# Residue replacements in an antibody Fv designed against ribosomal protein L30e

Target, 50S ribosomal protein L30e from Candidatus Aenigmatarchaeota archaeon: MYIKVIFMKAANIIKDALKNKKLIIGTRTVTRGIKNGLVDTVIFASNCPEYIKSDLNYYAKITGMKLMEFEGNSAKLGETCGKPFNILVVGIKR

Starting Fv: VH: EVQLQQSGAELVKAGASVKLSCPASGLDFTFFFSHWVKQRPEQGLEWIGRISLGSDITKFDPKFQGKATITADTSSNTAYLQLSSLTSEDTAVYYCARGLLLYLEYWGQGTTLTVSS VL: DIQMTQSSSSFSVSLGDRVTITCKATEDIISLVAWYQQKPGSAPRLLISGADTLQTGVPSRFSGSGSGKDYTLSITSLQTEDVATYYCQQAYSRPYTFGGGTKLEIK

This is the structural model for those sequences.
Amino acid sequence: MYIKVIFMKAANIIKDALKNKKLIIGTRTVTRGIKNGLVDTVIFASNCPEYIKSDLNYYAKITGMKLMEFEGNSAKLGETCGKPFNILVVGIKR
Amino acid sequence: EVQLQQSGAELVKAGASVKLSCPASGLDFTFFFSHWVKQRPEQGLEWIGRISLGSDITKFDPKFQGKATITADTSSNTAYLQLSSLTSEDTAVYYCARGLLLYLEYWGQGTTLTVSS
Amino acid sequence: DIQMTQSSSSFSVSLGDRVTITCKATEDIISLVAWYQQKPGSAPRLLISGADTLQTGVPSRFSGSGSGKDYTLSITSLQTEDVATYYCQQAYSRPYTFGGGTKLEIK
């Protein structure tokens, strides 16, 4: 059985954004970035609350920004970002 | 013009499997979510599950776990629903639908599946 | 699972009527409700998202309201093309369950 190296597609996007200093971390900071027109893509953890996802759905509709689900919970998303805390939402700058 | 053109009606024997397709056109769906909905006259509408087209992550109603598999092929802009171990309870119309996340904004015309003994 | 109850399975209506269709959730769903219209032989069509947000191309005679557990879809000045079955759906918690439907029938 092969372990799919690419099963973490969102993770590769996050790592690339970290390298290029384009990653925004956290729901509050990402929301502020969205409102300022700075965000191209938002990636949310599997345990992201529905009320946050409803807000993201609305912003995607009005701004044209992209939405992706991360293949792990907020603890795993935090790890992927190199942080010792849980992260529900990250954004990728334009 | 946005179109979700579902595959045609299926007549399949109990115990077999079927794979329904939902090619889409008329919009860039790369970062949409593709949902599947089952409709029976007595049971109304039932949400089966969905796939994130951008990341291939699936979520299901627990009662369809093991029954349903949802996949997508981004190169052909097509979502798929596979149903296994078919029984008469699987006889229904199956809709695919797409949306930005939570709401079912674009719908296919439905595929009628009939399971015979 | 969250149950969505539409108390009336059908209404007899006349053209020009104001029609109100109700949907009740088993718990507070914080306005995460959609309304769909389905005509015989056709797929559902999204009318309202987020309890009150009218979708593009949907006539302004349709409106949605509600909060907590109780939500409504209203149609002012009913037209012939509005004769259909209407479903609510909660988007608060998976599985995203639908109401049982409310069918409008002409008197």
């Amino acid at each position: 059985m092969y372990i799919k190296v690419i099963f973490m597609k969102a993770a590769n996007i996050i790592k690339d954004a970290l390298k290029n200093k384009k990653l925004i971390i956290g729901t509050r900071t990402v929301t502020r970035g969205i409102k300022n027109g700075l965000v191209d893509t938002v990636i949310f953890a599997s345990n992201c609350p529905e009320y946050i996802k409803s807000d993201l759905n609305y912003y995607a509709k009005i701004t044209g920004m992209k939405l992706m689900e991360f293949e792990g919970n907020s603890a795993k998303l935090g790890e992927t970002c190199g942080k010792p805390f849980n992260i529900l939402v990250v954004g990728i700058k334009r | 013009e946005v179109q979700l053109q579902q595959s045609g009606a299926e007549l399949v024997k109990a115990g077999a499997s079927v794979k329904l397709s939902c090619p889409a056109s008329g919009l860039d769906f790369t970062f949409f979510f593709s949902h599947w909905v089952k409709q029976r006259p007595e049971q109304g509408l039932e949400w089966i599950g969905r796939i994130s087209l951008g990341s291939d992550i699936t979520k299901f109603d627990p009662k369809f776990q093991g029954k349903a598999t949802i996949t997508a092929d981004t190169s052909s802009n097509t979502a798929y629903l596979q149903l296994s171990s078919l029984t008469s309870e699987d006889t229904a119309v199956y809709y695919c639908a797409r949306g930005l996340l939570l709401y079912l904004e674009y719908w296919g015309q439905g595929t009628t599946l009939t399971v015979s003994s | 699972d969250i149950q969505m109850t539409q108390s009336s399975s059908s209404f007899s209506v006349s053209l020009g009527d104001r029609v109100t269709i109700t949907c009740k959730a088993t718990e507070d769903i914080i306005s995460l409700v959609a309304w769909y219209q389905q005509k015989p032989g056709s797929a559902p069509r999204l009318l309202i998202s987020g309890a009150d947000t009218l979708q593009t191309g949907v006539p302004s005679r349709f409106s949605g309201s509600g909060s907590g557990k109780d939500y409504t879809l209203s149609i002012t000045s009913l037209q012939t093309e509005d004769v259909a079955t209407y479903y609510c759906q909660q988007a608060y918690s998976r599985p995203y369950t639908f109401g049982g439907g409310t069918k409008l029938e002409i008197k």

Binder residues carry the prefix HC (heavy chain) or LC (light chain) and are numbered sequentially along each chain; unprefixed residues belong to the target. All structures and binding effects were computed and remain to be tested experimentally.

The site joined a helical face (E50, K53, S54, N57, A60, K61) to neighboring strands (F44 and K66 to E69). CDR-H3 laid its leucines along the helix, CDR-H1 and CDR-H2 covered the strands, and the light chain flanked the helix. Each candidate was made from the best design so far, termed the working design, and compared with it.

## HC G54S and HC Y103I

Benchmarked against the starting design, this candidate ranked far lower for predicted binding. HC G54 had only grazed M68, and HC Y103 had grazed S54 and N57, yet no reliable pose emerged. These light contacts did not explain the loss, although CDR-H2 may have needed glycine's backbone freedom.

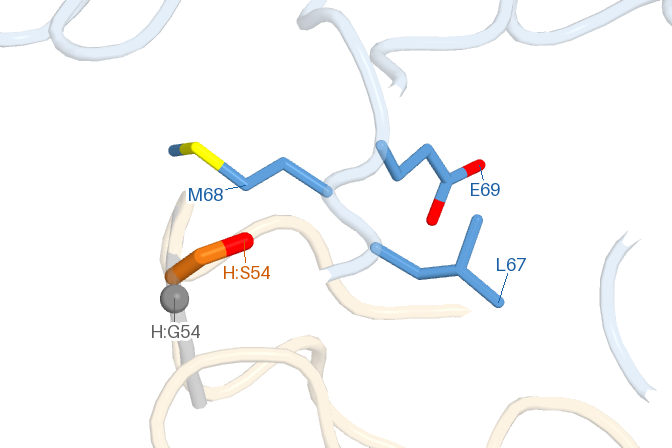
HC G54S overlaid on the earlier pose near L67, M68 and E69, with the old side chain gray, the new one orange and target residues blue. The close-ups each come from a single predicted structure, whose polar contacts are dashed; the discussion ignores those that don't recur across predictions.

## HC I57R and LC L32V

This variant behaved as a severely compromised binder in the prediction. HC I57 had packed against E69, F70 and E71, and LC L32 against E50 and S54. Despite offering arginine to an acidic patch, the candidate could not be placed with confidence.

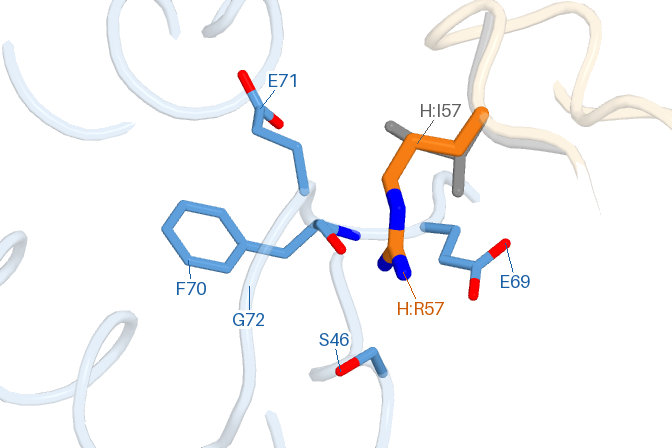
HC I57R overlaid on the earlier pose beside E69, F70 and E71.

## HC F33Y and HC I57V

Against the target, this form was predicted to perform far worse than the working design. HC F33 had rested on F44 and E69, where an added hydroxyl might have been hard to accommodate. The pose was uncertain, and the pairing alone did not show which replacement was responsible.

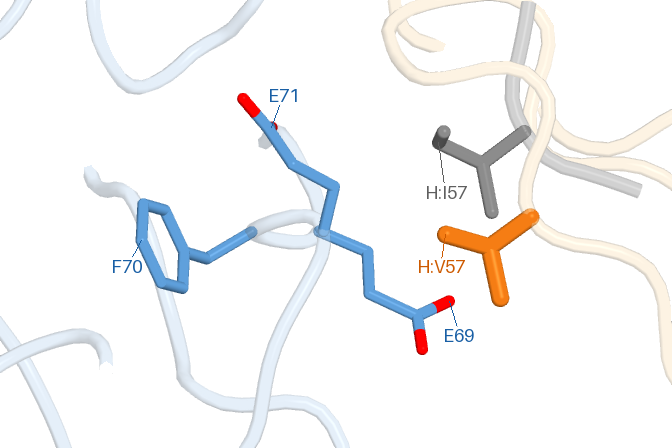
HC I57V beside E69, F70 and E71.

## HC F31L, HC L102W and LC I30T

For the binder carrying these replacements, modelled association was strongly disfavored. HC F31 had covered K66 and M68, HC L102 had met K53 and S54, and LC I30 had touched Y51. No dependable complex resulted, perhaps because tryptophan crowded the helix while the smaller residues gave up packing.

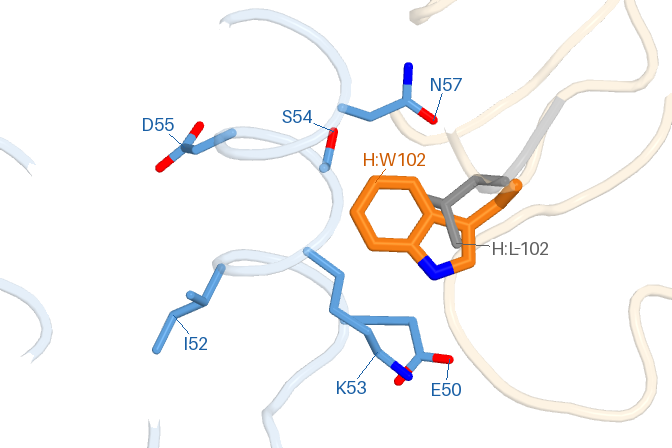
HC L102W superposed on the earlier pose near K53, S54 and N57.

## HC L101Y, HC L102Y and LC A91K

So modified, the Fv was expected to bind far less readily. HC L101 had nestled among F44, K53, N57 and L67, and both leucines had made backbone hydrogen bonds to N57; LC A91 had merely brushed E50. The new arrangement was unresolved, but the larger side chains may have obstructed this close approach.

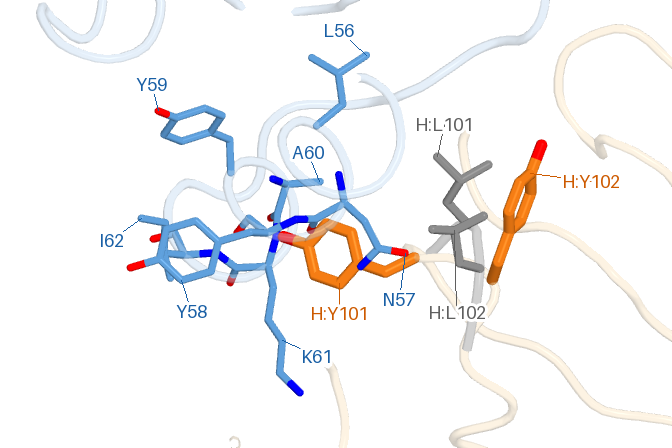
HC L101Y and HC L102Y overlaid on the earlier pose near N57, A60 and K61.

## HC S55T and HC I57V

Relative to the working design, this candidate ranked far lower for computed binding and lacked a trustworthy pose. HC S55 had hydrogen-bonded to the E69 backbone, beside the HC I57 contact. Threonine retained a hydroxyl, but its extra methyl may have disturbed that geometry.

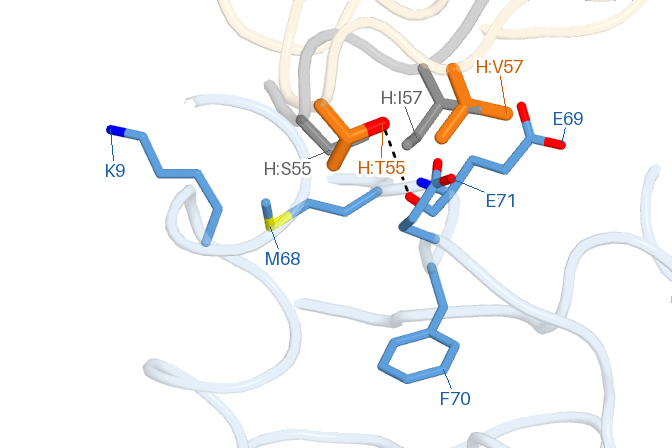
HC S55T and HC I57V near M68, E69, F70 and E71.

## LC L32F

Variant LC L32F behaved as a much poorer binder in the model. The leucine had lain against E50 and S54, and its replacement alone left the pose uncertain. The rigid ring was probably too bulky for the space beside the helix.

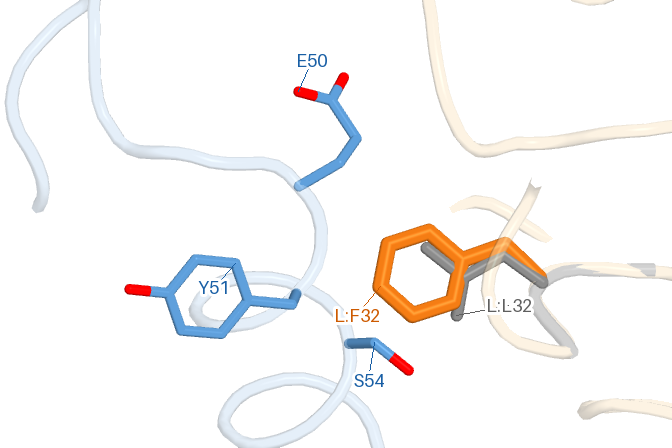
LC L32F superposed on the earlier pose beside E50, Y51 and S54.

## HC R50Y and LC R94G

This form was predicted to perform worse than the working design. HC R50 and LC R94 had formed salt bridges with E69 and E50, respectively, although both lay near the like-charged K53. HC Y50 hydrogen-bonded to E69, LC G94 scarcely reached E50, and HC L102 lost its packing on S54. The bridges apparently outweighed any repulsion from K53.

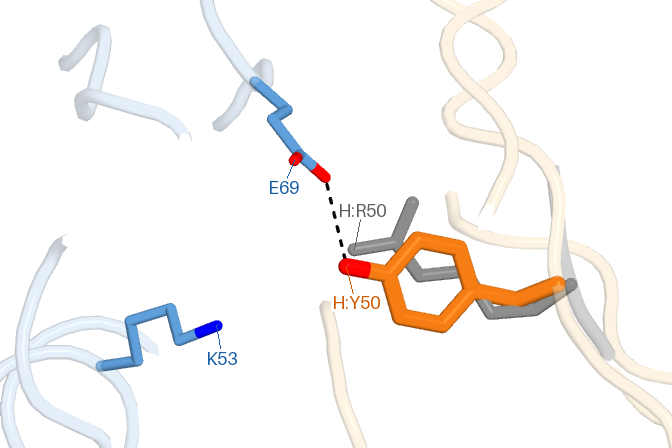
HC R50Y with K53 and E69.

## HC R50L and HC S55V

With this pair, computed association was strongly disfavored, and no convincing pose was found. Aliphatic side chains could supply neither the HC R50 salt bridge to E69 nor the HC S55 hydroxyl bond to its backbone, plausibly leaving E69 short of polar partners.

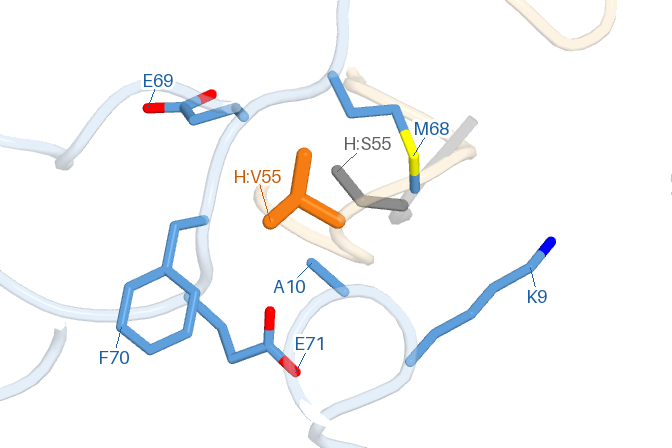
HC S55V overlaid on the earlier pose near M68 and E69.

## HC R50N, HC L101M and LC R94Y

After these replacements, the Fv was predicted to bind far less readily. Both bridging arginines were removed, and flexible methionine replaced the leucine seated against F44 and L67. Without a reliable structure, the effects of charge and packing could not be separated.

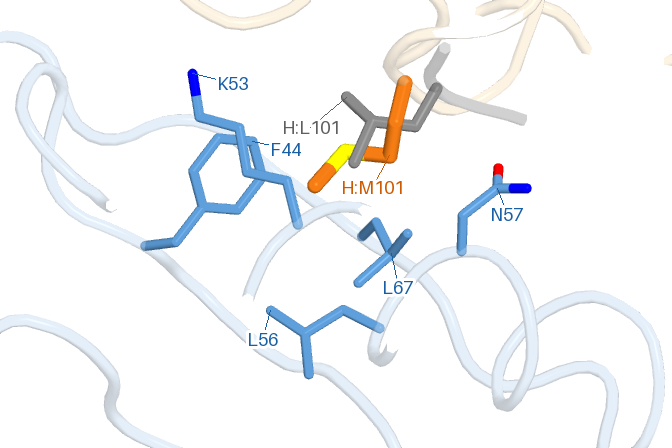
HC L101M among F44, K53, N57 and L67.

## HC L102Y, LC I30L and LC Y92T

Benchmarked against the working design, this candidate ranked far lower for predicted binding. HC L102 had packed on K53 and S54, LC I30 had met Y51, and LC Y92 had skimmed E50. As with earlier aromatics at HC position 102, placement was uncertain, suggesting limited room, although none was tested alone.

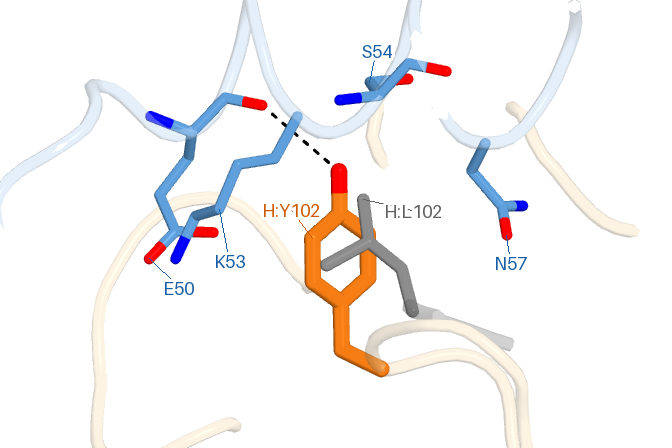
HC L102Y near E50, K53, S54 and N57.

## HC I57V

Variant HC I57V behaved as an improved binder in the prediction and became the working design. Valine kept the packing on E69 and E71 but relinquished F70. Meanwhile, HC S52 gained a hydrogen bond to the E69 backbone, and HC F33 and HC S55 reached M68. The shorter side chain may have let CDR-H2 settle against the strand. The earlier losses involving this valine therefore implicated HC F33Y and HC S55T, at least in combination with it.

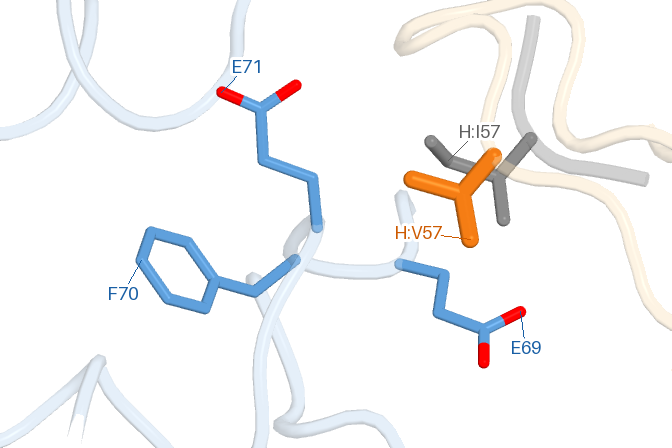
HC I57V with E69, F70 and E71.

## HC D56G and HC V57I

Against the target, this form performed worse in the model than the new working design. Isoleucine regained F70, while the HC S52 bond, HC F33 packing on M68 and HC K59 packing on E69 disappeared. HC D56 had lacked a steady contact, and glycine only brushed F7. New contacts from HC F31 and HC G54 to M8, and from HC D73 to V5, evidently did not compensate.

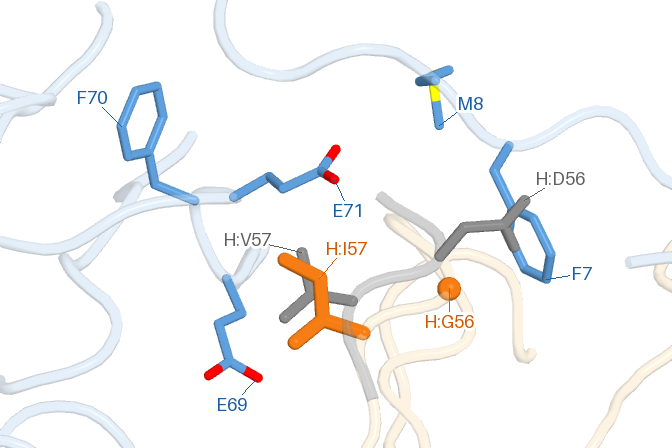
HC D56G and HC V57I near F7, M8 and E69 to E71.

## HC L101I

For the binder carrying HC L101I, predicted association was strongly disfavored. Isoleucine retained F44, K53, L67 and the backbone bond to N57, but stopped packing against N57. HC L102 gained packing on E50 and K53, and HC E105 bridged to K61, yet the strand contacts acquired with HC I57V vanished. Moving the branch nearer the backbone may have shifted how the whole Fv sat.

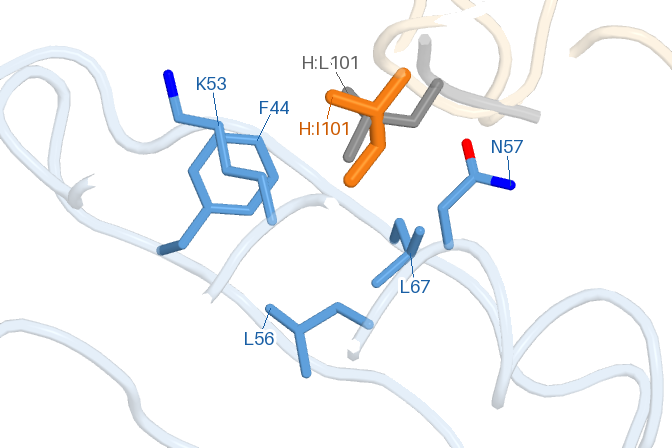
HC L101I among F44, K53, L56, N57 and L67.

## HC S55D

With HC S55D, the Fv was expected to bind far less readily and had no dependable pose. Serine had packed on M68 and bonded to the E69 backbone. Aspartate removed a hydrogen-bond donor and placed negative charge near E69 and E71, either of which could explain the loss.

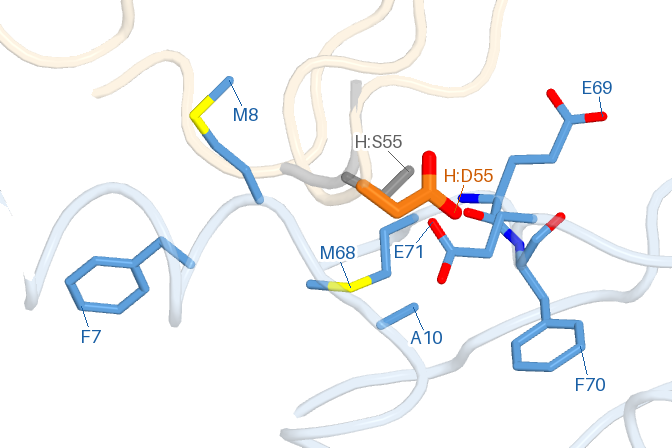
HC S55D superposed on the earlier pose near M68, E69 and E71.

## HC T30D and LC Q55E

Compared with the working design, this candidate ranked higher for predicted binding, and both replacements were carried forward. LC Q55, initially hydrogen-bonded to K61, by now only grazed it, whereas glutamate formed a salt bridge. HC position 30 made no steady contact before or after, so the new charge pair was the likelier cause, though it was not isolated.

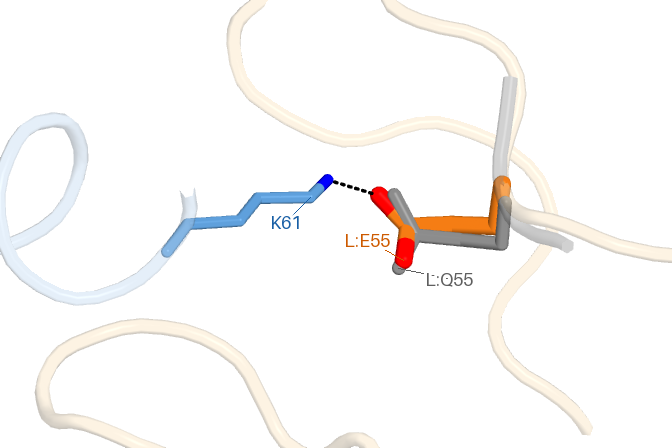
LC Q55E with K61.

## HC F31Q, HC G54D and HC K59Q

This variant behaved as a severely compromised binder in the model, with no credible placement. HC F31 had covered K66 and M68, the HC G54 backbone had bonded to K9, and HC K59 had bridged to E69. Lost aromatic packing, lost charge pairing and a stiffer loop could each have contributed.

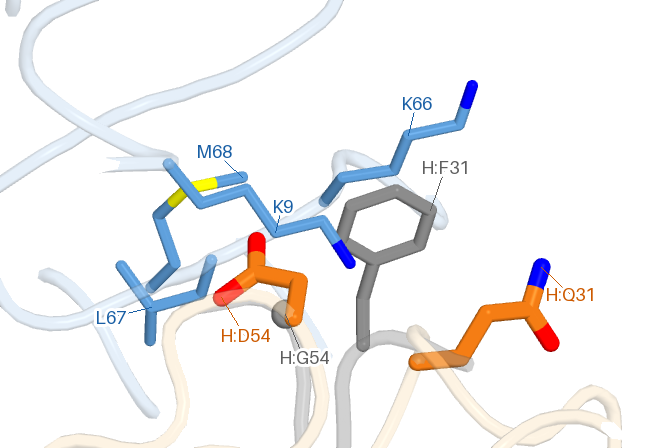
HC F31Q and HC G54D overlaid on the earlier pose near K9, K66 and M68.

## HC S34M, LC V33L and LC D52S

This form was predicted to perform better than the working design, and all three replacements were kept. None of these positions steadily contacted the target before or after. However, HC F31 gained packing on T41, and HC F32 on M65 and K66. In exchange, HC F33 left M68, HC G54 lost its bond to K9, and HC K59 stopped packing on E69. Altered packing within the Fv may have repositioned CDR-H1, but no single replacement could be credited.

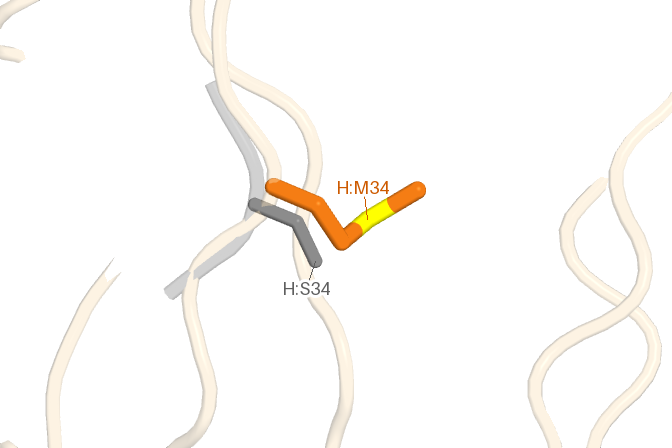
HC S34M, with no target residue near enough to be drawn.

## Final design and preferences of the site

The best design combined HC T30D, HC S34M, HC I57V, LC V33L, LC D52S and LC Q55E. It ranked far above the start for predicted binding, with a confidently modelled interface.

Final Fv: VH: EVQLQQSGAELVKAGASVKLSCPASGLDFDFFFMHWVKQRPEQGLEWIGRISLGSDVTKFDPKFQGKATITADTSSNTAYLQLSSLTSEDTAVYYCARGLLLYLEYWGQGTTLTVSS VL: DIQMTQSSSSFSVSLGDRVTITCKATEDIISLLAWYQQKPGSAPRLLISGASTLETGVPSRFSGSGSGKDYTLSITSLQTEDVATYYCQQAYSRPYTFGGGTKLEIK

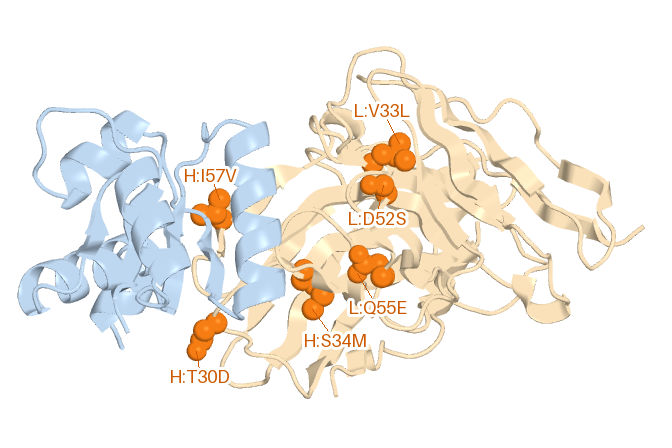
The final complex, with the target pale blue, the binder pale orange and side chains differing from the start as orange spheres.

The predictions favored a closely fitted hydrophobic center. HC L100, HC L101, HC L102 and LC L32 lined the helix, with leucine's particular shape preferred at HC position 101. HC F31, HC F32 and HC F33 covered the strands, where HC F32 also paired its backbone with that of L67.

Around this center, they favored small side chains and complementary charges: HC S52 and HC S55 bonding to the E69 backbone, compact HC V57 alongside, HC R50 and HC K59 pairing with E69, and LC E55 facing K61. Replacements outside the contact surface also helped as a group.

The clearest features to avoid, each disfavored on its own, were isoleucine at HC position 101, aspartate at HC position 55 and phenylalanine at LC position 32. On evidence from combinations only, the predictions also argued against aromatics at HC position 102, replacing HC G54, and removing the positive partners of E69.